# Mutational analysis of a nanobody designed against ubiquitinyl hydrolase 1

The starting design is a 114-residue nanobody that sits against a largely helical surface of ubiquitinyl hydrolase 1, from Euteleostomi. All structures and binding effects described here are computed, not measured. Residues are numbered sequentially along each chain, without an antibody numbering scheme.

Target sequence: MDSIFHEKQEGSLCAQHCLNNLLQGEYFTPVDLSSIAHQLDEEERMRMAEGGLSSEEYRTFLQQPSGNMDDSGFFSIQVISNALRVWGLELILFNSREYQSLMINPVNEKAFICNYKEHWFTIRKLGQQWFNLNSLLTGPELISDTYLALFLAQLQQEGYSIFVIRGNLPECEAEQILGIMRVHQQQRPRLIGEEEAQTKMGFGVEDEVVDEDEELKRALALSRQAMDVEDEDADLRRAIQLSIQQQQAQPNIPQQSDTHSTSDSGEQS

Starting design: QVQLVESGGGLVQAEGSLRLSCLVSGDVDINLMLGWYRQAPGKQREFVARIILGSAINYADSVRGRFTISKDNSKKTLYLQMGSLQPEDTAVYYCRLISGKDYWGQGTQVTVSS

In silico complex, binder last:
Amino acid sequence: MDSIFHEKQEGSLCAQHCLNNLLQGEYFTPVDLSSIAHQLDEEERMRMAEGGLSSEEYRTFLQQPSGNMDDSGFFSIQVISNALRVWGLELILFNSREYQSLMINPVNEKAFICNYKEHWFTIRKLGQQWFNLNSLLTGPELISDTYLALFLAQLQQEGYSIFVIRGNLPECEAEQILGIMRVHQQQRPRLIGEEEAQTKMGFGVEDEVVDEDEELKRALALSRQAMDVEDEDADLRRAIQLSIQQQQAQPNIPQQSDTHSTSDSGEQS
Amino acid sequence: QVQLVESGGGLVQAEGSLRLSCLVSGDVDINLMLGWYRQAPGKQREFVARIILGSAINYADSVRGRFTISKDNSKKTLYLQMGSLQPEDTAVYYCRLISGKDYWGQGTQVTVSS
């Protein structure tokens, strides 16, 4: 666990944390992301100006706030995508028809990033094991292989957008160490809000609950309850039950079949 | 083979100027992330300046207003124009390129005497 790079939430800078946790290093700053956002806004302005500087569409565009960042620390998917282009990494929407038709077992991917409203976080494979690197956690959270698919499905049910990461992630210490050893986690990491609530018994005045933060904490708590097992048999039973429940939710393809040889479907070199 | 070769370092007096160059060779896109870092004796390597996605420029606060980063795509060369140099700017300056992989040059020494 100590070799795993993990940035905890600092204010509302979850996009930076998502990217750095994905890449396993301090590669991006908020200034870098702001610079990318500004560049994207300028490119959009130039495209809108092609219809004429006096057009109503251009004038309306100039009066709108940026869609790529805001004062709260939010950054758009386009900012995230362009930051990842620096590393030759691409985002693929997990729920797209194109991706789902490949029938890839999620355990054979390398990483996912997830978005709900203004929160971004990373789920990444390091060595042979999967970790939730959400910056709202006090540290990395080990996710079992049998539970990964159900975790992703529960996130989708709760309204998350999930993106698959394609390309070659940079080398990191955690991959080198976890490539030759497995780790065990006796206690799951806490949510950062739980840590503060336990040590600060202030009045509800310090209730930092914004609708979005509380929804994210609730979704995380629900996901952790679904993963709450002191043995893997309970994880497996829960995984099967959730799979059955999801089969009725707008199934285009009953592709919950898990084959051990699905690795042949992920050969995009 | 991607290689980064820095040049232009040397000894300069305080308040002086120096121009560093970094020649990038190999089949690589220099428009993704290209920048300068430095390491003073006994200190960790620190960010100085970088160009992201060809045009988004970022400077460390300690050099803003004194240093100017630029590049010449036709020569595949990154530049750092350093002005108003102070003794605390003494360091080995490294060129860095991130283009699918993380590439570093060998560095060039800059020494600012008082």
């Amino acid at each position: 666990m100590d070799s795993i790079f993990h940035e905890k939430q600092e204010g509302s800078l979850c996009a930076q944390h998502c990217l750095n946790n994905l890449l396993q290093g301090e590669y991006f700053t908020p200034v870098d992301l702001s610079s990318i956002a500004h560049q994207l806004d300028e490119e959009e302005r130039m495209r809108m100006a092609e219809g004429g500087l006096s057009s109503e569409e251009y004038r309306t565009f100039l009066q709108q706030p940026s869609g790529n960042m805001d004062d709260s620390g939010f950054f758009s998917i386009q900012v995230i995508s362009n930051a990842l282009r620096v590393w030759g990494l691409e985002l693929i929407l997990f729920n797209s028809r194109e991706y789902q038709s490949l029938m890839i077992n999620p355990v054979n991917e390398k990483a996912f990033i997830c978005n709900y409203k203004e929160h971004w976080f990373t789920i990444r494979k390091l060595g042979q094991q999967w970790f939730n690197l959400n910056s709202l956690l006090t540290g990395p959270e080990l996710i079992s292989d049998t539970y990964l698919a159900l975790f992703l499905a529960q996130l989708q049910q709760e309204g998350y957008s999930i993106f698959v990461i394609r390309g070659n992630l940079p080398e990191c210490e955690a991959e080198q160490i976890l490539g030759i050893m497995r780790v065990h986690q006796q206690q799951r990491p806490r949510l950062i809000g739980e840590e503060e609530a336990q040590t600060k018994m202030g009045f509800g005045v310090e209730d930092e609950v914004v609708d979005e933060d509380e929804e994210l904490k609730r979704a995380l708590a629900l996901s952790r309850q679904a993963m709450d097992v002191e043995d893997e048999d309970a994880d497996l039973r829960r995984a099967i039950q959730l799979s059955i429940q999801q089969q009725q939710a707008q199934p285009n393809i009953p592709q919950q079949s898990d084959t051990h040889s699905t690795s042949d479907s992920g050969e995009q070199s | 083979q991607v290689q980064l070769v820095e040049s232009g370092g040397g000894l300069v007096q305080a308040e002086g100027s120096l121009r560093l160059s970094c020649l990038v060779s190999g089949d690589v896109d220099i428009n993704l992330m290209l920048g300068w870092y430095r390491q003073a004796p006994g200190k960790q390597r620190e960010f100085v300046a970088r160009i992201i996605l060809g045009s988004a420029i970022n400077y460390a606060d300690s050099v803003r207003g004194r240093f100017t980063i630029s590049k010449d795509n036709s020569k595949k060369t990154l530049y750092l124009q350093m002005g108003s140099l102070q003794p605390e700017d003494t360091a080995v300056y490294y060129c860095r390129l991130i283009s699918g992989k993380d590439y570093w040059g060998q560095g060039t020494q800059v020494t600012v005497s008082s």

The binder's CDR2 lies along the target helix bearing Val31, Asp32, Ser35, Ile36 and Gln39, and its Leu53 also reaches target Asn82 and Val86. In CDR1, Leu32 and Met33 rest against target Val86, with Met33 also meeting target Phe28. CDR3 covers target Val86 and Trp87 through Ile98, Gly100 and Asp102. Each trial mutates the working design, the best so far, and is compared with it.

(1) The first trial is N31D/L32G/A56S. Binder Asn31 has no steady contact, while Leu32 and Ala56 lie against target Val86 and Ser35, respectively. What these mutations do is boost predicted binding, and all three enter the working design. Binder Ser56 adds a hydrogen bond to the backbone of target Ser35, Gly32 only grazes target Val86, and Asp31 remains without a steady partner. Binder Leu53 loses target Ile36. The new bond or a more flexible CDR1 may help, but the effects cannot be separated.

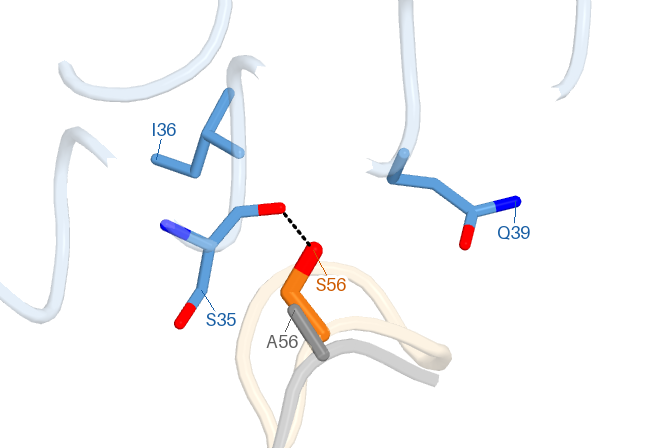
A56S beside target Ser35, Ile36 and Gln39, with the old side chain gray, the new one orange and target residues blue. These views use one predicted model apiece and draw its polar contacts as dashes; the discussion ignores those that don't recur across predictions.

(2) L53Y/R96F/I98Y replaces a leucine touching target Asn82 and Val86, an arginine brushing target Tyr27, and an isoleucine covering target Val86 and Trp87. In brief, the set seems to hurt predicted binding severely. No reliable pose emerges, perhaps because three aromatic rings cannot be accommodated together.

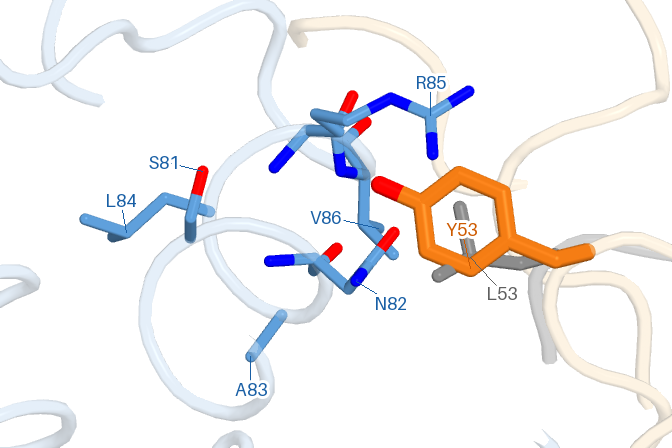
L53Y overlaid on the earlier pose, near target Asn82, Arg85 and Val86.

(3) S56R replaces the serine bonded to the backbone of target Ser35. When binding is evaluated, the prediction is far worse. The nanobody adopts a different pose, in which Arg56 forms a salt bridge with target Asp32, contacts target Thr29 and bonds to the backbone of target Tyr27. The long, charged side chain probably fits poorly where serine sat.

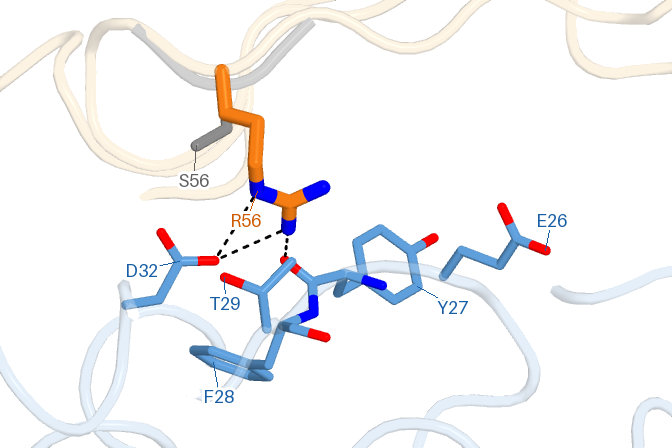
S56R near target Tyr27, Thr29 and Asp32, with the old binder overlaid on the new pose.

(4) G32W/S55Y/S99I enlarges three binder residues with marginal contacts, Gly32 and Ser99 at target Val86 and Ser55 at target Gln39. The mutations greatly compromise predicted affinity. The binder cannot be placed with confidence, so crowding is only a possible explanation.

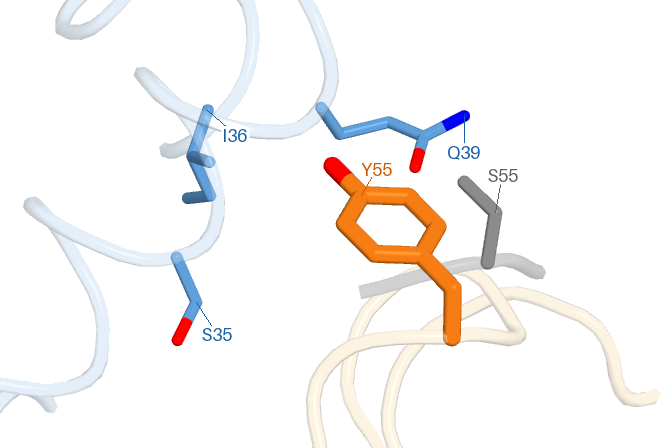
S55Y with target Ser35, Ile36 and Gln39.

(5) G32I/S56N/I98L alters the glycine near target Val86, the serine on target Ser35 and the isoleucine over target Val86 and Trp87. Relative to the working design, modelled affinity is much lower. Without a dependable pose, no contact can account for the loss.

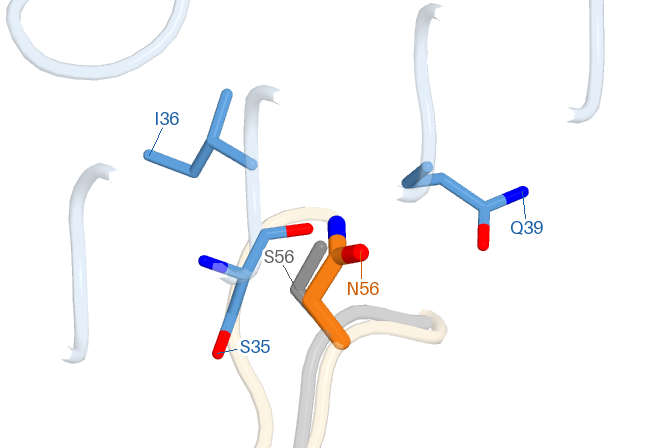
S56N overlaid on the earlier pose, beside target Ser35, Ile36 and Gln39.

(6) G32V changes only the glycine that grazes target Val86. The variant's predicted affinity decreases sharply, and its placement is uncertain. Size alone is an unlikely cause, since the starting design accommodates leucine here. Valine branches next to the backbone and may disfavor a loop shape that glycine and leucine allow.

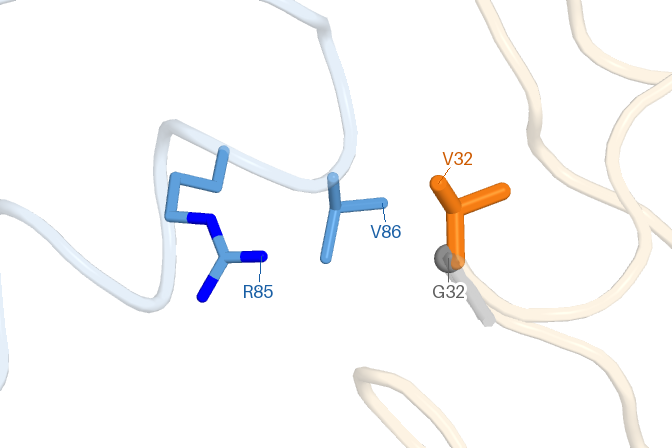
G32V with target Arg85 and Val86.

(7) G32D/S56Q/I98F again mutates the glycine by target Val86, the serine on target Ser35 and the isoleucine over target Val86 and Trp87. Their effect is to reduce predicted binding greatly. No trustworthy pose results, although a charge beside the nonpolar valine or the added bulk could contribute.

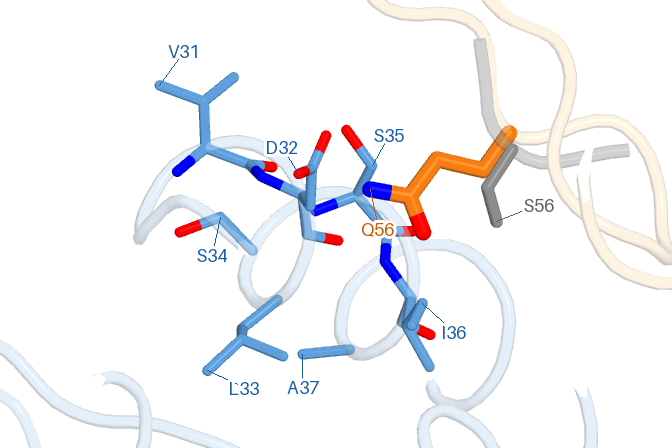
S56Q overlaid on the earlier pose, along target Val31 to Ala37.

(8) I52Y/L53F/I98T replaces three aliphatic binder residues: Ile52 on target Asp32 and Ile36, Leu53 on target Asn82 and Val86, and Ile98 on target Val86 and Trp87. The combination appears very damaging to computed binding. The binder has no well-defined position, plausibly because much of its nonpolar surface is reshaped at once.

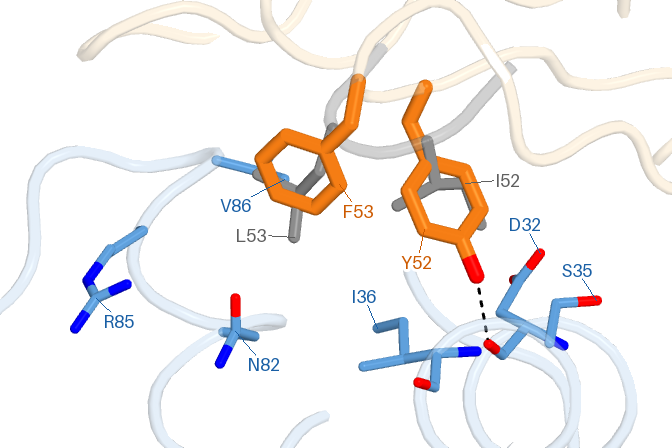
I52Y/L53F with target Asp32, Ile36, Asn82 and Val86.

(9) L53F/S99R/G100V surrounds target Val86, which binder Leu53 contacts, Ser99 skims and Gly100 engages through a hydrogen bond between backbones. On evaluation, predicted binding is far weaker. Binder Val100 keeps that bond, Phe53 trades target Asn82 for Arg85, and Ser55 gains a hydrogen bond to target Gln39. Binder Arg99 brushes target Arg85, so repulsion between like charges may play a part.

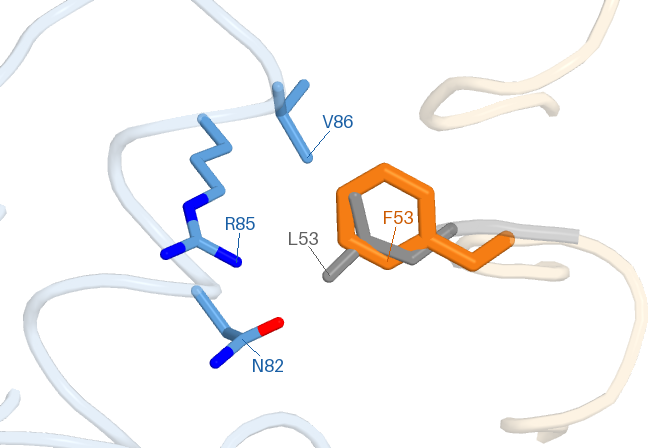
L53F with target Asn82, Arg85 and Val86.

(10) L53F/S56L/S99L changes the leucine on target Asn82 and Val86 and the serines at target Ser35 and Val86. These mutations strongly compromise expected affinity. Binder Phe53 adds target Ile36, Leu56 spreads over target Ser35, Ile36 and Gln39 without the serine's hydrogen bond, and Leu99 stays peripheral. Binder Arg50 gains contacts with target Tyr27 and Asp32, but Ile52 loses target Ile36, suggesting that its larger neighbors displace it.

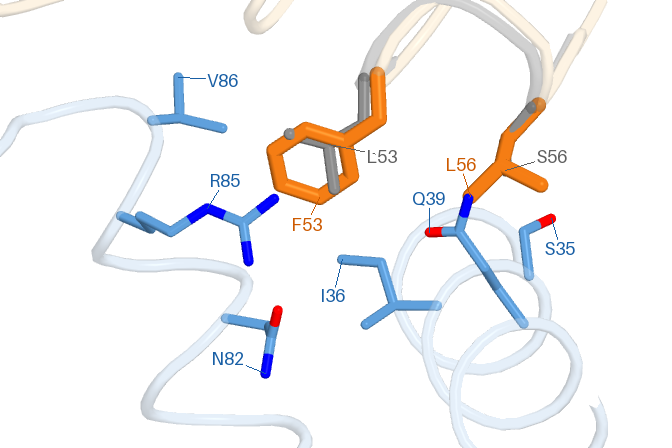
L53F/S56L near target Ser35, Ile36, Asn82 and Val86, with the old binder overlaid on the new pose.

(11) S55G removes a side chain that lightly touches target Gln39. Compared with the working design, predicted affinity is lower. Glycine makes the same faint contact, so the contacts do not explain the result; a looser CDR2 turn is one possibility.

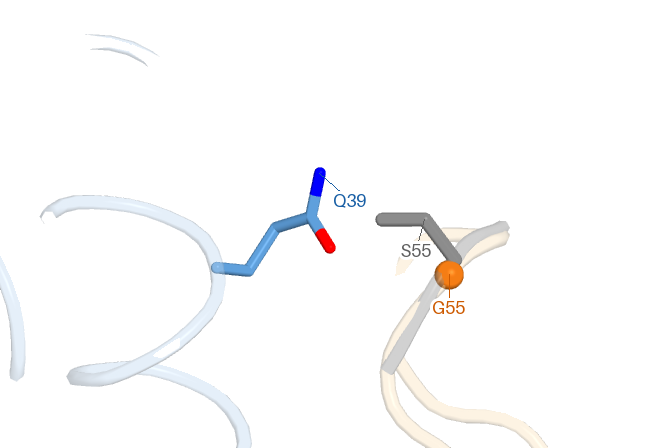
S55G beside target Gln39.

(12) R50H/I52N/D102M replaces the arginine salt-bridged to target Asp32, the isoleucine on target Asp32 and Ile36, and the aspartate on target Trp87. The variant's computed affinity falls steeply. Binder His50 and Asn52 both hydrogen-bond to target Asp32, and Met102 contacts target Tyr27 and Trp87. However, binder Leu53 leaves target Asn82 and Val86 for Ile36, and binder Ser56 loses its hydrogen bond. The new polar contacts apparently cannot compensate for this rearrangement.

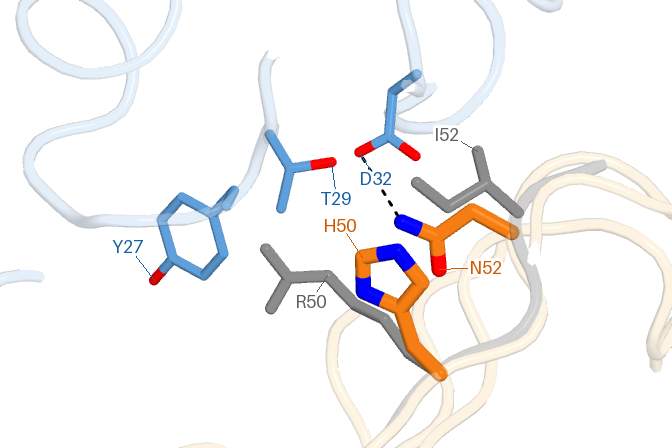
R50H/I52N near target Tyr27, Thr29 and Asp32, with the old binder overlaid on the new pose.

(13) S55G/S56G/N58T alters the serines at target Gln39 and Ser35, along with an asparagine that touches target Val31 and bonds to target Asp32. What the set does is weaken modelled binding greatly. Binder Thr58 preserves the asparagine's contacts, but Gly56 loses the bond to target Ser35, and binder Ile52 shifts from target Asp32 toward Phe28 and Val86. Adjacent glycines may leave CDR2 too flexible.

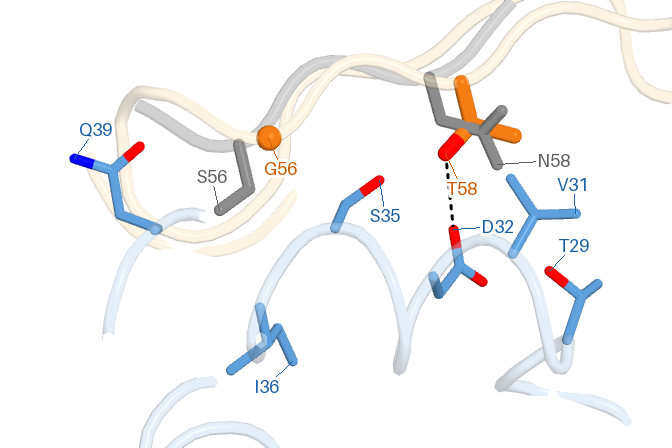
S56G/N58T with target Val31, Asp32, Ser35 and Gln39.

(14) R50H/S56A/N58T changes the arginine and asparagine that engage target Asp32 and the serine bonded to target Ser35. In short, the set seems to help predicted binding, and it becomes the working design. Binder His50 and Thr58 hydrogen-bond to target Asp32, Ala56 rests on target Ser35 and Ile36, and the backbone of binder Ile57 gains a bond to target Ser35. Shorter side chains may let CDR2 settle against the helix, though no single mutation can be credited.

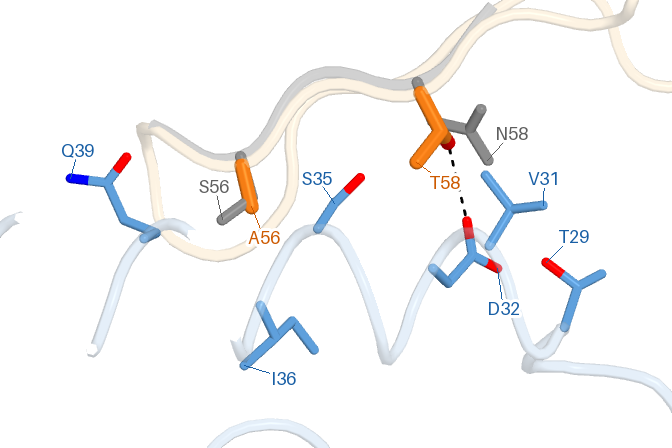
S56A/N58T with target Val31, Asp32, Ser35 and Ile36.

(15) R96Y/S99Y/G100W replaces the arginine grazing target Tyr27, the serine skimming target Val86 and the glycine bonded to that valine's backbone. Evaluation predicts much poorer binding. Binder Trp100 retains the bond and adds contact with target Trp87 and Gly88, whereas binder Tyr96 has no steady partner and Tyr99 remains marginal. The contacts offer little explanation, but the rings may strain CDR3.

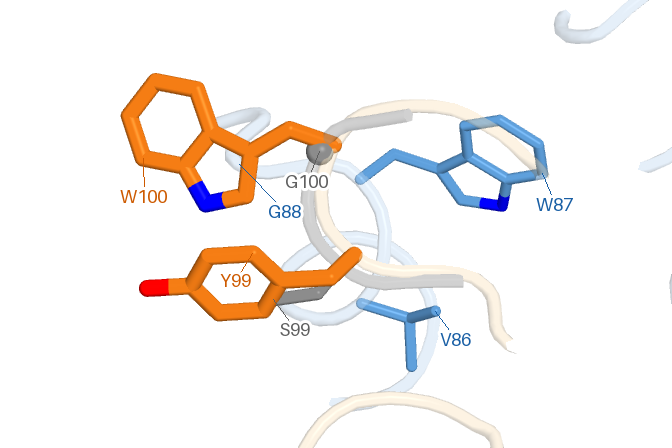
S99Y/G100W with target Val86, Trp87 and Gly88.

(16) T58N restores asparagine in place of a threonine that contacts target Val31 and bonds to target Asp32. The mutation boosts predicted affinity and is kept. Binder Asn58 now bonds to target Ser35, Phe47 and His50 gain target Val31, and Met33 gains target Asp32. Binder Ala56 loses target Ile36, Ile57 its backbone bond, and Ile98 a contact with target Tyr27. Alongside His50 and Ala56, asparagine may allow better seating against the helix.

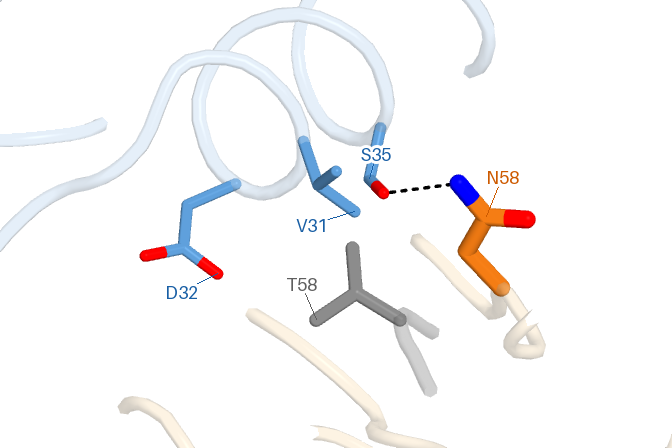
T58N with target Val31, Asp32 and Ser35.

The best design is that of trial 16, which differs from the start by N31D/L32G/R50H. Its predicted binding is far better than the starting design's, and its interface is modelled with confidence.

Final design: QVQLVESGGGLVQAEGSLRLSCLVSGDVDIDGMLGWYRQAPGKQREFVAHIILGSAINYADSVRGRFTISKDNSKKTLYLQMGSLQPEDTAVYYCRLISGKDYWGQGTQVTVSS

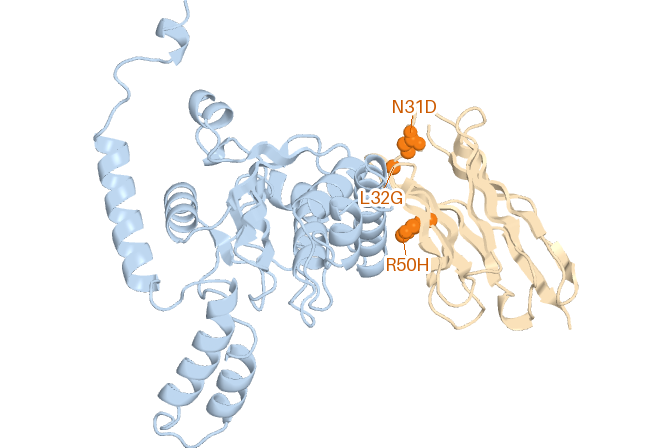
The final complex, with the target pale blue, the binder pale orange and side chains that differ from the start as orange spheres.

The predictions favor a binder that meets target Asp32 and Ser35 with compact hydrogen-bonding side chains, here His50 and Asn58, and covers target Val31 with His50 and Phe47. They favor keeping nonpolar, non-aromatic residues at binder positions 33, 52, 53 and 98, which together cover target Ile36, Val86 and Trp87, and keeping Gly100 with its backbone bond to target Val86. Elsewhere in the binder, small residues fare best: glycine at 32, serine at 55, and alanine or serine at 56.

Single mutations argue against valine at binder position 32, glycine at 55 and arginine at 56. Adding phenylalanine, tyrosine or tryptophan to the loops also appears best avoided, although that evidence comes only from combined mutations. On this surface, extra contacts from larger side chains do not by themselves improve predicted binding.